Designing a nanobody against HEAT repeat-containing taxis protein F

The target is HEAT repeat-containing taxis protein F from Methanocorpusculum, possibly a single domain of it: MISIPPEYLILLRSKDKEDRRLAAEKLGAAGPAAIEAVRSLLTDPEWRLRYCAAEIIGFTAEPAGIPLLTPLLSDEKDHVRYMAVKSLGRCGTMELEPVISPMLNDENPFVRRIAAWVLSGWKI

The starting nanobody, numbered sequentially along the chain rather than by an antibody scheme, is: QLQLVESGGGLVQAGGSMRLSCAASRNTGNFIMGWHRQAPGKQRELVAKIWTRAITYADSVKGRFTISRDNTKNTVYLQMNSLKVEDTAVYYCAALEEGRTDIYWGQGTQVTVSS

The predicted pose of the binder on its target:
């Protein structure tokens, strides 16, 4: 079993967004172990934890993240939908185009913009 | 706004090695970075792409080419080993900034593999 450094789990709760980003990146480097460590956070009532979990799974770049991230495309919080799109871009391939394309019509302009970026990145 | 400068191309014998560099004019850590190539009479094709930790290679170069990134130098590399005549092409650096859809291209560097 791959060990998750506890200092990075603590940093996920930091008020400094750069601390949280660093922690997510380091946790994502643990690959599948990081996915299992954060799986339950994907349904947490606190959207910031759902966002962090989505970001961590994206940093793993593991295809195993795809079924975990896809439900978040319908999350009530625009930040969570944004991160789900971005992280699906990192974990998936252009075969996910039918899943991402509807996000071009999301109510939030940042979600629309990141969806376009993901679709372009798969075609580059 | 973003300038990409390729270097390292030239003439090499088949079986040889060469490393290409793509220096960016600013930080590209959140960009999708890649190498494409265009052989005479052919369409431009993806060679290698790096997106955070996700790396994609064209089938024709897998096991021979390696893409890597040094964000402290704003530089992306393409290490090319076991070169073949068919690898002869102009190699282009490409960058796609997060949140945008227009691609930045370098001017290209010629790689010529002689038998």
């Amino acid at each position: 079993m791959i060990s998750i450094p506890p200092e990075y789990l603590i940093l996920l709760r930091s008020k400094d967004k750069e601390d949280r980003r660093l922690a997510a990146e380091k946790l994502g480097a643990a690959g599948p172990a990081a996915i299992e460590a954060v799986r339950s956070l994907l349904t947490d009532p606190e959207w910031r934890l759902r966002y962090c979990a989505a970001e961590i799974i994206g940093f793993t770049a593991e295809p195993a993240g795809i079924p975990l991230l896809t439900p978040l495309l319908s999350d009530e919080k625009d930040h969570v939908r944004y991160m789900a799109v971005k992280s699906l871009g990192r974990c998936g391939t252009m075969e996910l185009e039918p899943v991402i394309s509807p996000m071009l019509n999301d109510e939030n302009p940042f979600v629309r913009r990141i969806a376009a970026w993901v679709l372009s990145g798969w075609k580059i | 706004q973003l300038q990409l400068v390729e270097s390292g191309g030239g003439l090499v014998q088949a079986g040889g090695s060469m490393r290409l560099s793509c220096a960016a004019s600013r930080n590209t850590g959140n960009f999708i970075m890649g190498w494409h190539r265009q052989a005479p009479g052919k369409q431009r094709e993806l060679v290698a792409k790096i997106w955070t930790r996700a790396i994609t290679y064209a089938d024709s170069v897998k096991g021979r080419f390696t893409i890597s990134r040094d964000n402290t130098k704003n530089t992306v590399y393409l290490q090319m080993n076991s070169l073949k005549v068919e690898d002869t092409a102009v190699y282009y650096c490409a960058a796609l900034e997060e949140g945008r859809t227009d691609i930045y291209w370098g001017q290209g560097t010629q790689v010529t593999v002689s038998s």

Every structure and binding outcome here comes from computation, not from experiment.

The first design makes two swaps in the binder, T52E in CDR2 and T101W in CDR3, and it would seem that they leave predicted affinity far lower. In the starting nanobody, our first parent, Thr52 rests against target Phe59 and hydrogen-bonds to target Arg90, while Thr101 sits against target Ala116 and Ser120. The variant cannot be placed reliably on the target. Either larger side chain might fit poorly, and the parent stays.

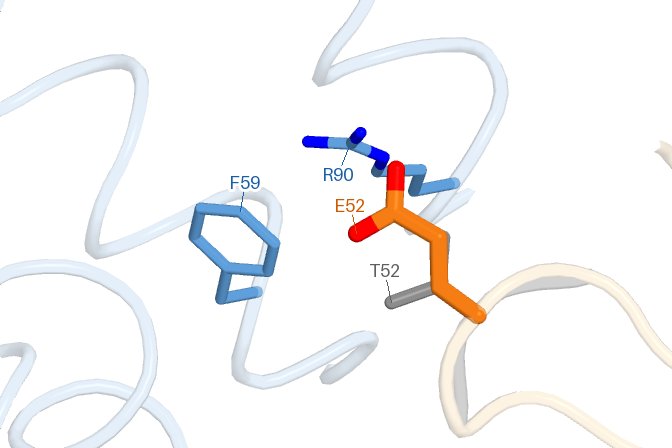
T52E laid onto the parent's pose near target Phe59 and Arg90, with the old side chain gray, the new one orange and target residues blue. Here and below, any dashes link polar atoms that lie close in one sampled model; the text counts only contacts that most of the models share.

What R53T with T101F does, basically, is reduce predicted binding. In CDR2, Thr53 keeps the arginine's hydrogen bond to the backbone of target Phe59 but loses its contact with target Ala29. Binder Phe101 still meets target Ala116 but not Ser120. These losses may outweigh a new backbone hydrogen bond from binder Gly99 to target Arg113, and neither swap is kept.

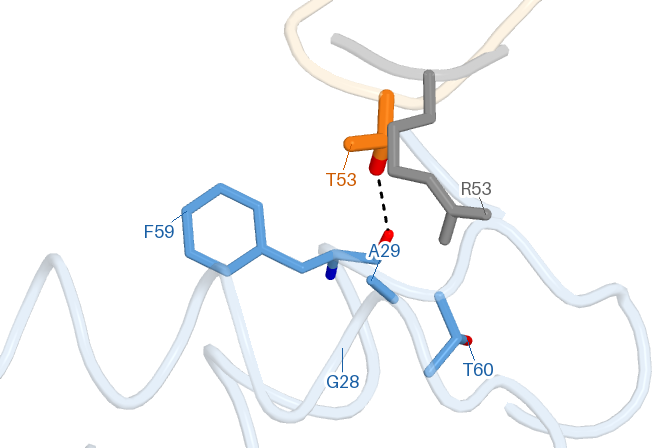
R53T beside target Gly28, Ala29, Phe59 and Thr60.

Following N30D, W51R and R100S, modelled affinity decreases sharply from the parent's. Binder Asn30 and Arg100 only graze target Trp117, whereas Trp51 in CDR2 lies across target Gly89, Arg90, Trp117, Val118, Gly121 and Trp122. An arginine there would bring positive charge near target Arg90 and a largely nonpolar patch. That is a plausible cause, but no dependable complex emerges to check it against, and the design is dropped.

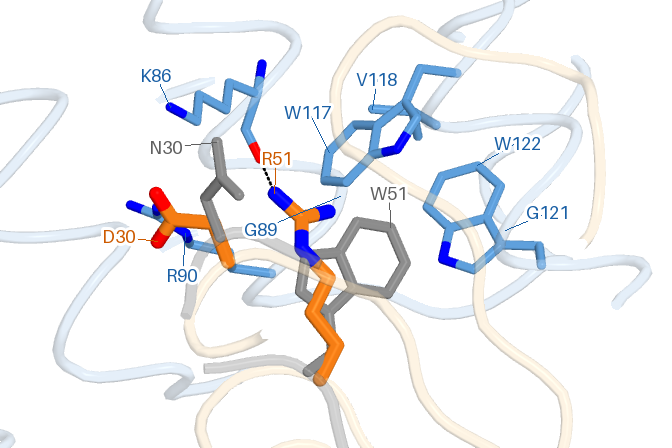
W51R and N30D with target Lys86, Arg90, Trp117 and Trp122.

The predicted outcome of E98W and G99I, both in CDR3, is a large loss of binding. The parent's Glu98 forms a salt bridge with target Lys86, hydrogen-bonds to target Tyr82 and leans on target Ile114 and Trp117. Tryptophan cannot supply that negative charge, and isoleucine may restrict a loop that glycine leaves flexible. The variant finds no convincing position, so the parent stands.

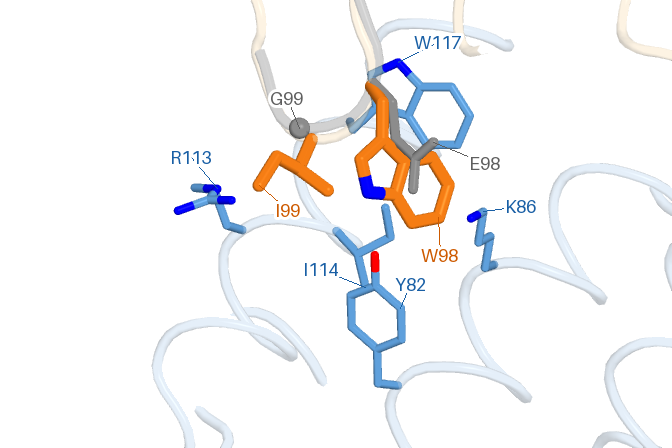
E98W and G99I laid onto the parent's pose, with target Tyr82, Lys86, Arg113, Ile114 and Trp117.

Relative to the parent, N30R and W51L make the modelled interaction stronger. In CDR1, Arg30 reaches target Glu18 to form a salt bridge and lies against target Arg21, although Arg21 and nearby target Lys86 share its charge. Binder Leu51 covers less surface than tryptophan but retains target Arg90 and Trp117. Elsewhere, binder Leu96 gains a backbone hydrogen bond to target Trp117, while binder Lys49 loses contact with target Ile124 and binder Thr52 loses its hydrogen bond to target Arg90. The new polar contacts may more than repay these losses. This design becomes the parent.

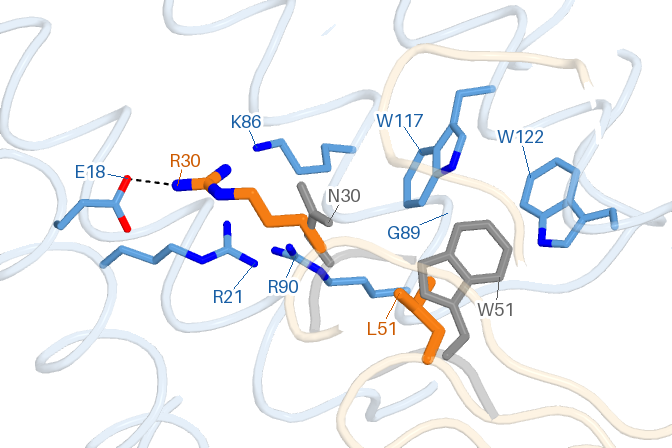
W51L and N30R among target Glu18, Arg21, Lys86, Arg90 and Trp117.

It would seem that T52D, R100Q and I103P together leave predicted affinity higher. Binder Asp52 keeps the contact with target Phe59 and adds salt bridges to target Arg21 and Arg90, despite lying near the like-charged target Glu25. Binder Ala54 also settles against target Arg90. In CDR3, Gln100 stays peripheral, and Pro103 meets target Ile124 as isoleucine does. The salt bridges are the likeliest explanation. The earlier glutamate at position 52 has the same charge, so its extra length or the accompanying T101W may account for the contrast. All three swaps pass into the new parent.

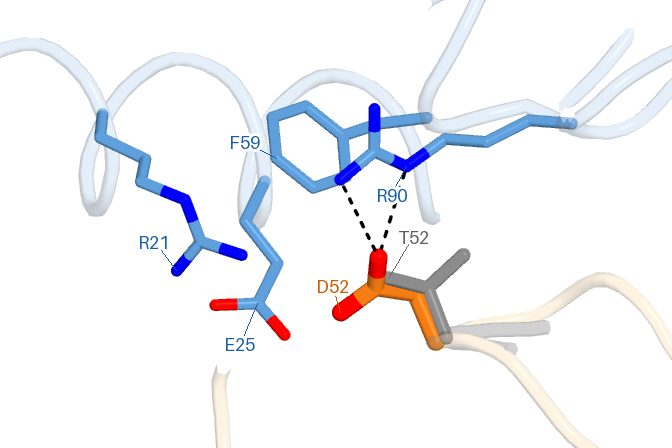
T52D with target Arg21, Glu25, Phe59 and Arg90.

What A54V, Q100E and P103Q do is greatly reduce computed binding. Binder Glu100 gains a salt bridge to target Arg113, and Gln103 still meets target Ile124. However, binder Val54 and Leu51 ease away from target Arg90, binder Arg53 leaves target Ala29, and binder Thr101 leaves target Ser120. An added charge pair apparently cannot make up for looser packing across the site, and the swaps are discarded.

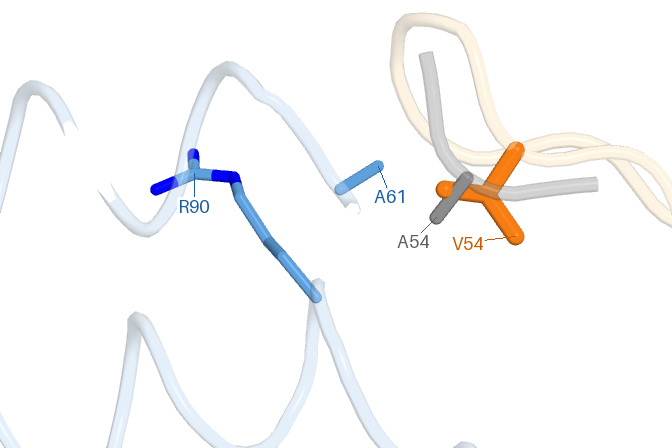
A54V next to target Ala61 and Arg90.

After R53K, L96F and T101S, expected affinity falls far below the parent's. Binder Arg53 contacts target Ala29, while Leu96 and Thr101 in CDR3 together cover target Ala116, Trp117 and Ser120. Phenylalanine may crowd this helical surface, and serine lacks threonine's methyl group. With no trustworthy bound structure, these remain guesses. The parent is retained.

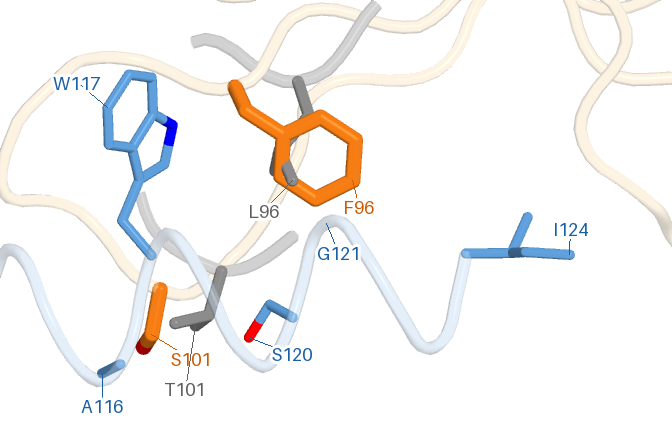
L96F and T101S with target Ala116, Trp117, Ser120, Gly121 and Ile124.

The computed outcome of G29Y and K49I is a severe loss of binding. Binder Gly29 only skims target Arg21, but Lys49 in CDR2 hydrogen-bonds to the backbone of target Gly121 and Trp122. An isoleucine side chain cannot donate such bonds, which may be why the nanobody no longer has a well-defined placement, though the bulky tyrosine could contribute. Neither swap is carried forward.

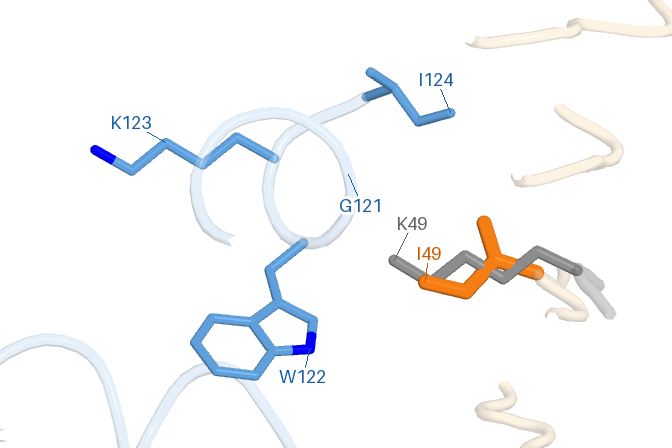
K49I beside target Gly121, Trp122, Lys123 and Ile124.

Compared with the parent, R30N and Q100L make the predicted interaction weaker. Restoring asparagine at binder position 30 removes the salt bridge to target Glu18, and binder Glu98 sits less snugly against target Lys86. Binder position 100 hardly engages the target before or after. This suggests that Arg30 is useful despite its positively charged neighbours, and the parent stays.

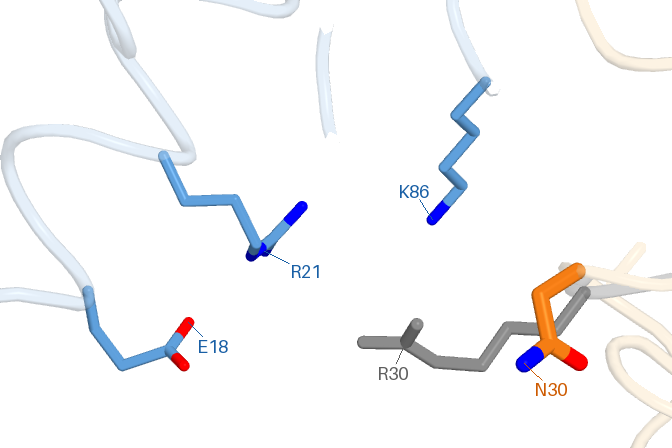
R30N with target Glu18, Arg21 and Lys86.

It would seem that E98R and G99E leave modelled affinity much lower. In the parent, Glu98 pairs with target Lys86 and the Gly99 backbone hydrogen-bonds to target Arg113. Reversing the charge at position 98 probably turns attraction into repulsion, and an acid one position along does not rescue the design. Its bound arrangement is uncertain, and it is set aside.

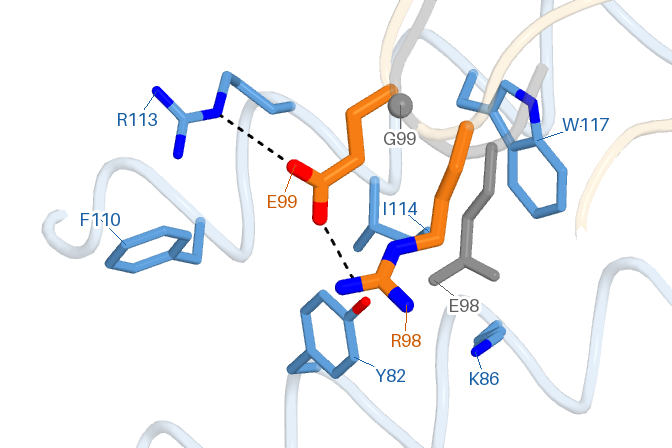
E98R and G99E near target Tyr82, Lys86, Arg113 and Trp117.

What I32V, D52Y and E98M do, in essence, is cut predicted binding steeply. Valine shortens a CDR1 side chain that rests on target Trp117 and Gly121. The other swaps remove the binder acids that pair with target Arg21, Arg90 and Lys86. Losing those charges is a reasonable explanation, although there is no reliable complex to inspect. The parent is unchanged.

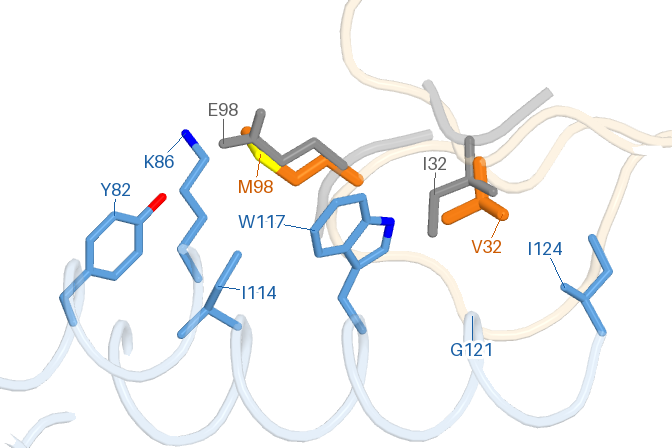
E98M and I32V with target Tyr82, Lys86, Ile114, Trp117 and Gly121.

With the parent as reference, computed affinity decreases greatly following G29S, A54G and P103E. Binder Ser29 makes no lasting contact, and Glu103 still meets target Ile124. Without alanine's methyl group, binder Gly54 loses target Arg90, as does binder Leu51, and binder Thr101 loses target Ser120. The pattern resembles the A54V design and hints that alanine is a good size here. Both designs also replace binder Pro103, however, so its rigidity could matter just as much. These swaps are dropped.

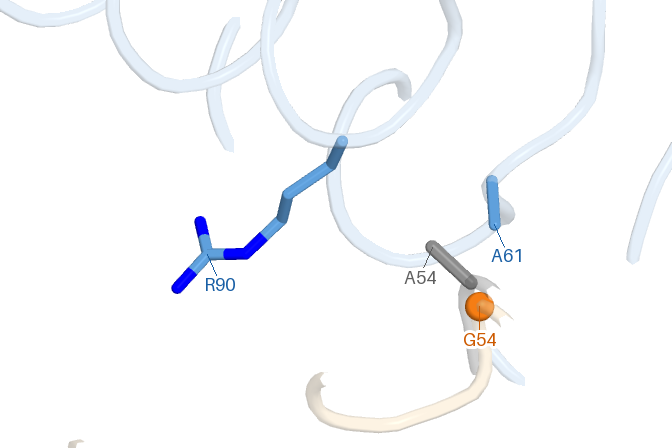
A54G beside target Ala61 and Arg90.

The modelled outcome of A54N and G99N is a loss of binding. Binder Asn54 stays against target Arg90 and adds hydrogen bonds to the backbone of target Arg90 and Gly92. Binder Asn99 touches target Arg113 but lacks glycine's backbone hydrogen bond to it. The contacts alone do not clearly explain the result, though stripping water from polar groups can cost more than new bonds return. The parent remains.

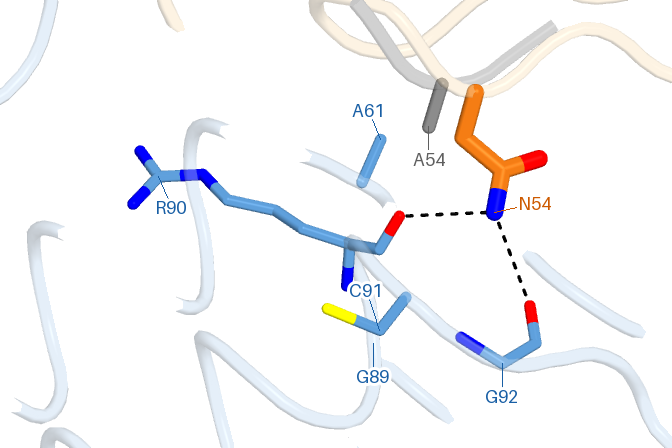
A54N with target Ala61, Gly89, Arg90, Cys91 and Gly92.

Relative to the parent, L51D, E98T and G99F make the expected interaction far weaker. Aspartate puts a charge where binder Leu51 lies against target Arg90 and Trp117, threonine cannot form the salt bridge to target Lys86, and phenylalanine adds bulk beside target Arg113. Any of these could explain why no credible binding arrangement is found, and none is kept.

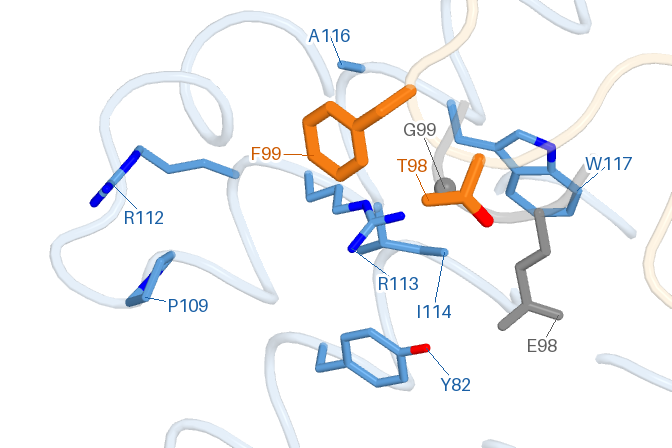
E98T and G99F laid onto the parent's pose, near target Tyr82, Arg113, Ile114 and Trp117.

It would seem that R30K and E98R leave predicted affinity far lower. Binder Lys30 keeps a positive charge yet loses the salt bridge to target Glu18, perhaps because it lacks arginine's reach. Binder Arg98 still lies along target Ile114 and Trp117, but now faces target Lys86 with a like charge. Binder Asp52 also slips off target Phe59. Packing at position 98 appears insufficient without the complementary charge, and the design is discarded.

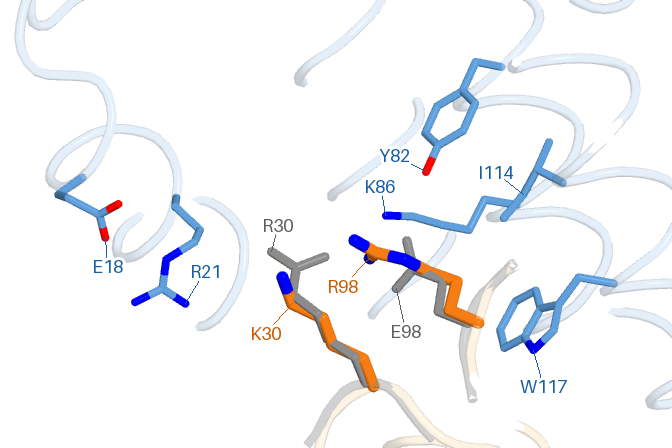
E98R and R30K with target Glu18, Arg21, Tyr82, Lys86, Ile114 and Trp117.

What G29I and D102E do, basically, is boost modelled binding. In CDR1, Ile29 rests against target Arg21, which glycine only brushes, and arginine's long hydrocarbon stem can suit such a nonpolar partner. Binder Arg53 gains a salt bridge to target Glu25, while binder Asp52 is no longer close to that acid. Binder position 102 has no persistent target contact before or after, so Ile29 is the more obvious contributor, though an indirect effect of Glu102 is possible. Both swaps enter the parent.

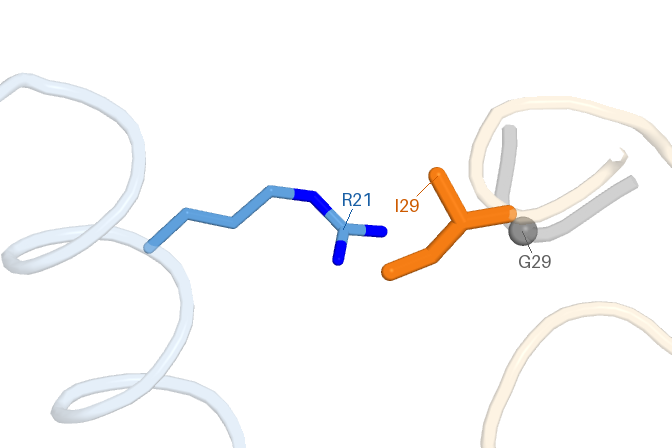
G29I next to target Arg21.

Following R53Y and G99D, predicted affinity drops well below the parent's, by a wide margin. Binder Arg53 pairs with target Glu25, hydrogen-bonds to the backbone of target Glu25 and Phe59, and lies over target Gly28 and Ala29. Tyrosine touches target Glu25 and Phe59 without those polar bonds. Binder Asp99 makes only glancing contacts, and binder Leu96 loses its backbone hydrogen bond to target Trp117. The missing polar contacts probably account for the decline, and the parent stays.

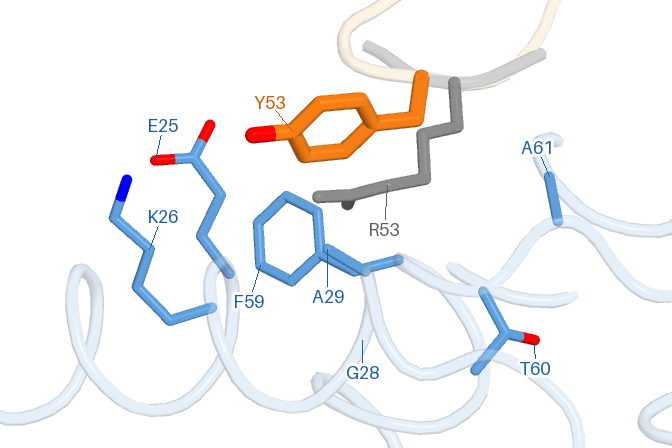
R53Y among target Glu25, Gly28, Ala29 and Phe59.

The computed outcome of R30Y, E97V and T101N is a large loss of binding. Binder Tyr30 touches target Arg21 but offers target Glu18 a hydrogen bond in place of a salt bridge. Binder Val97 preserves the backbone bond to target Trp117, while Asn101 loosens against target Ala116 and Ser120. Binder Arg53 also loses its salt bridge to target Glu25, and binder Glu98 its hydrogen bond to target Tyr82, so the damage seems to spread beyond the swapped positions. These swaps are not kept.

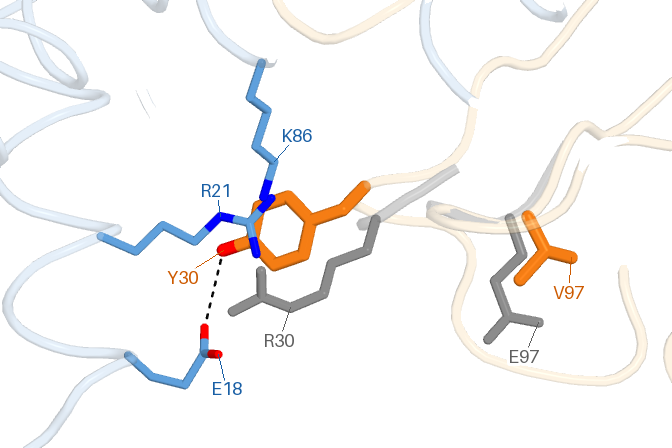
R30Y and E97V with target Glu18, Arg21 and Lys86.

The best design overall carries G29I, N30R, W51L, T52D, R100Q, D102E and I103P, and is predicted to bind far better than the start, with a confidently modelled interface: QLQLVESGGGLVQAGGSMRLSCAASRNTIRFIMGWHRQAPGKQRELVAKILDRAITYADSVKGRFTISRDNTKNTVYLQMNSLKVEDTAVYYCAALEEGQTEPYWGQGTQVTVSS

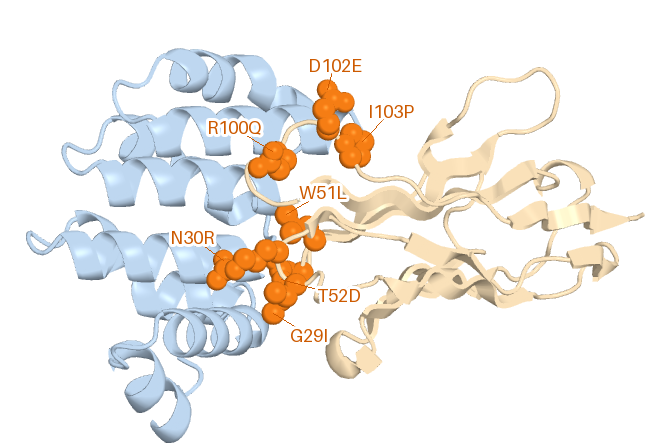
The final complex, with the target pale blue, the binder pale orange and side chains that differ from the start as orange spheres.

The predictions favor a binder that matches this target's charges locally. That means Arg30 for target Glu18, a short acid at 52 for target Arg21 and Arg90, Arg53 for target Glu25 and nearby backbone, and Glu98 for target Lys86 and Tyr82. Every design that replaces Glu98 is predicted to bind far worse. Because swaps always come in groups, each positional preference is an inference.

Around these charges, the predictions favor modestly sized side chains that fit closely: Ile29 on target Arg21, Leu51 and Ala54 on target Arg90, Ile32, Leu51 and Leu96 around target Trp117, Thr101 on target Ala116 and Ser120, and Pro103 on target Ile124. Binder Lys49 and framework His36 hydrogen-bond to the backbone near the target's C-terminus, and the binder backbone at 96 and 97 bonds to target Trp117.

The designs that fare poorly suggest avoiding neutralized or reversed charges at the paired positions, aromatic bulk at binder positions 96 and 101, and replacements for binder Lys49, Ala54 or Gly99. A new contact appears to help most when the existing network largely survives it.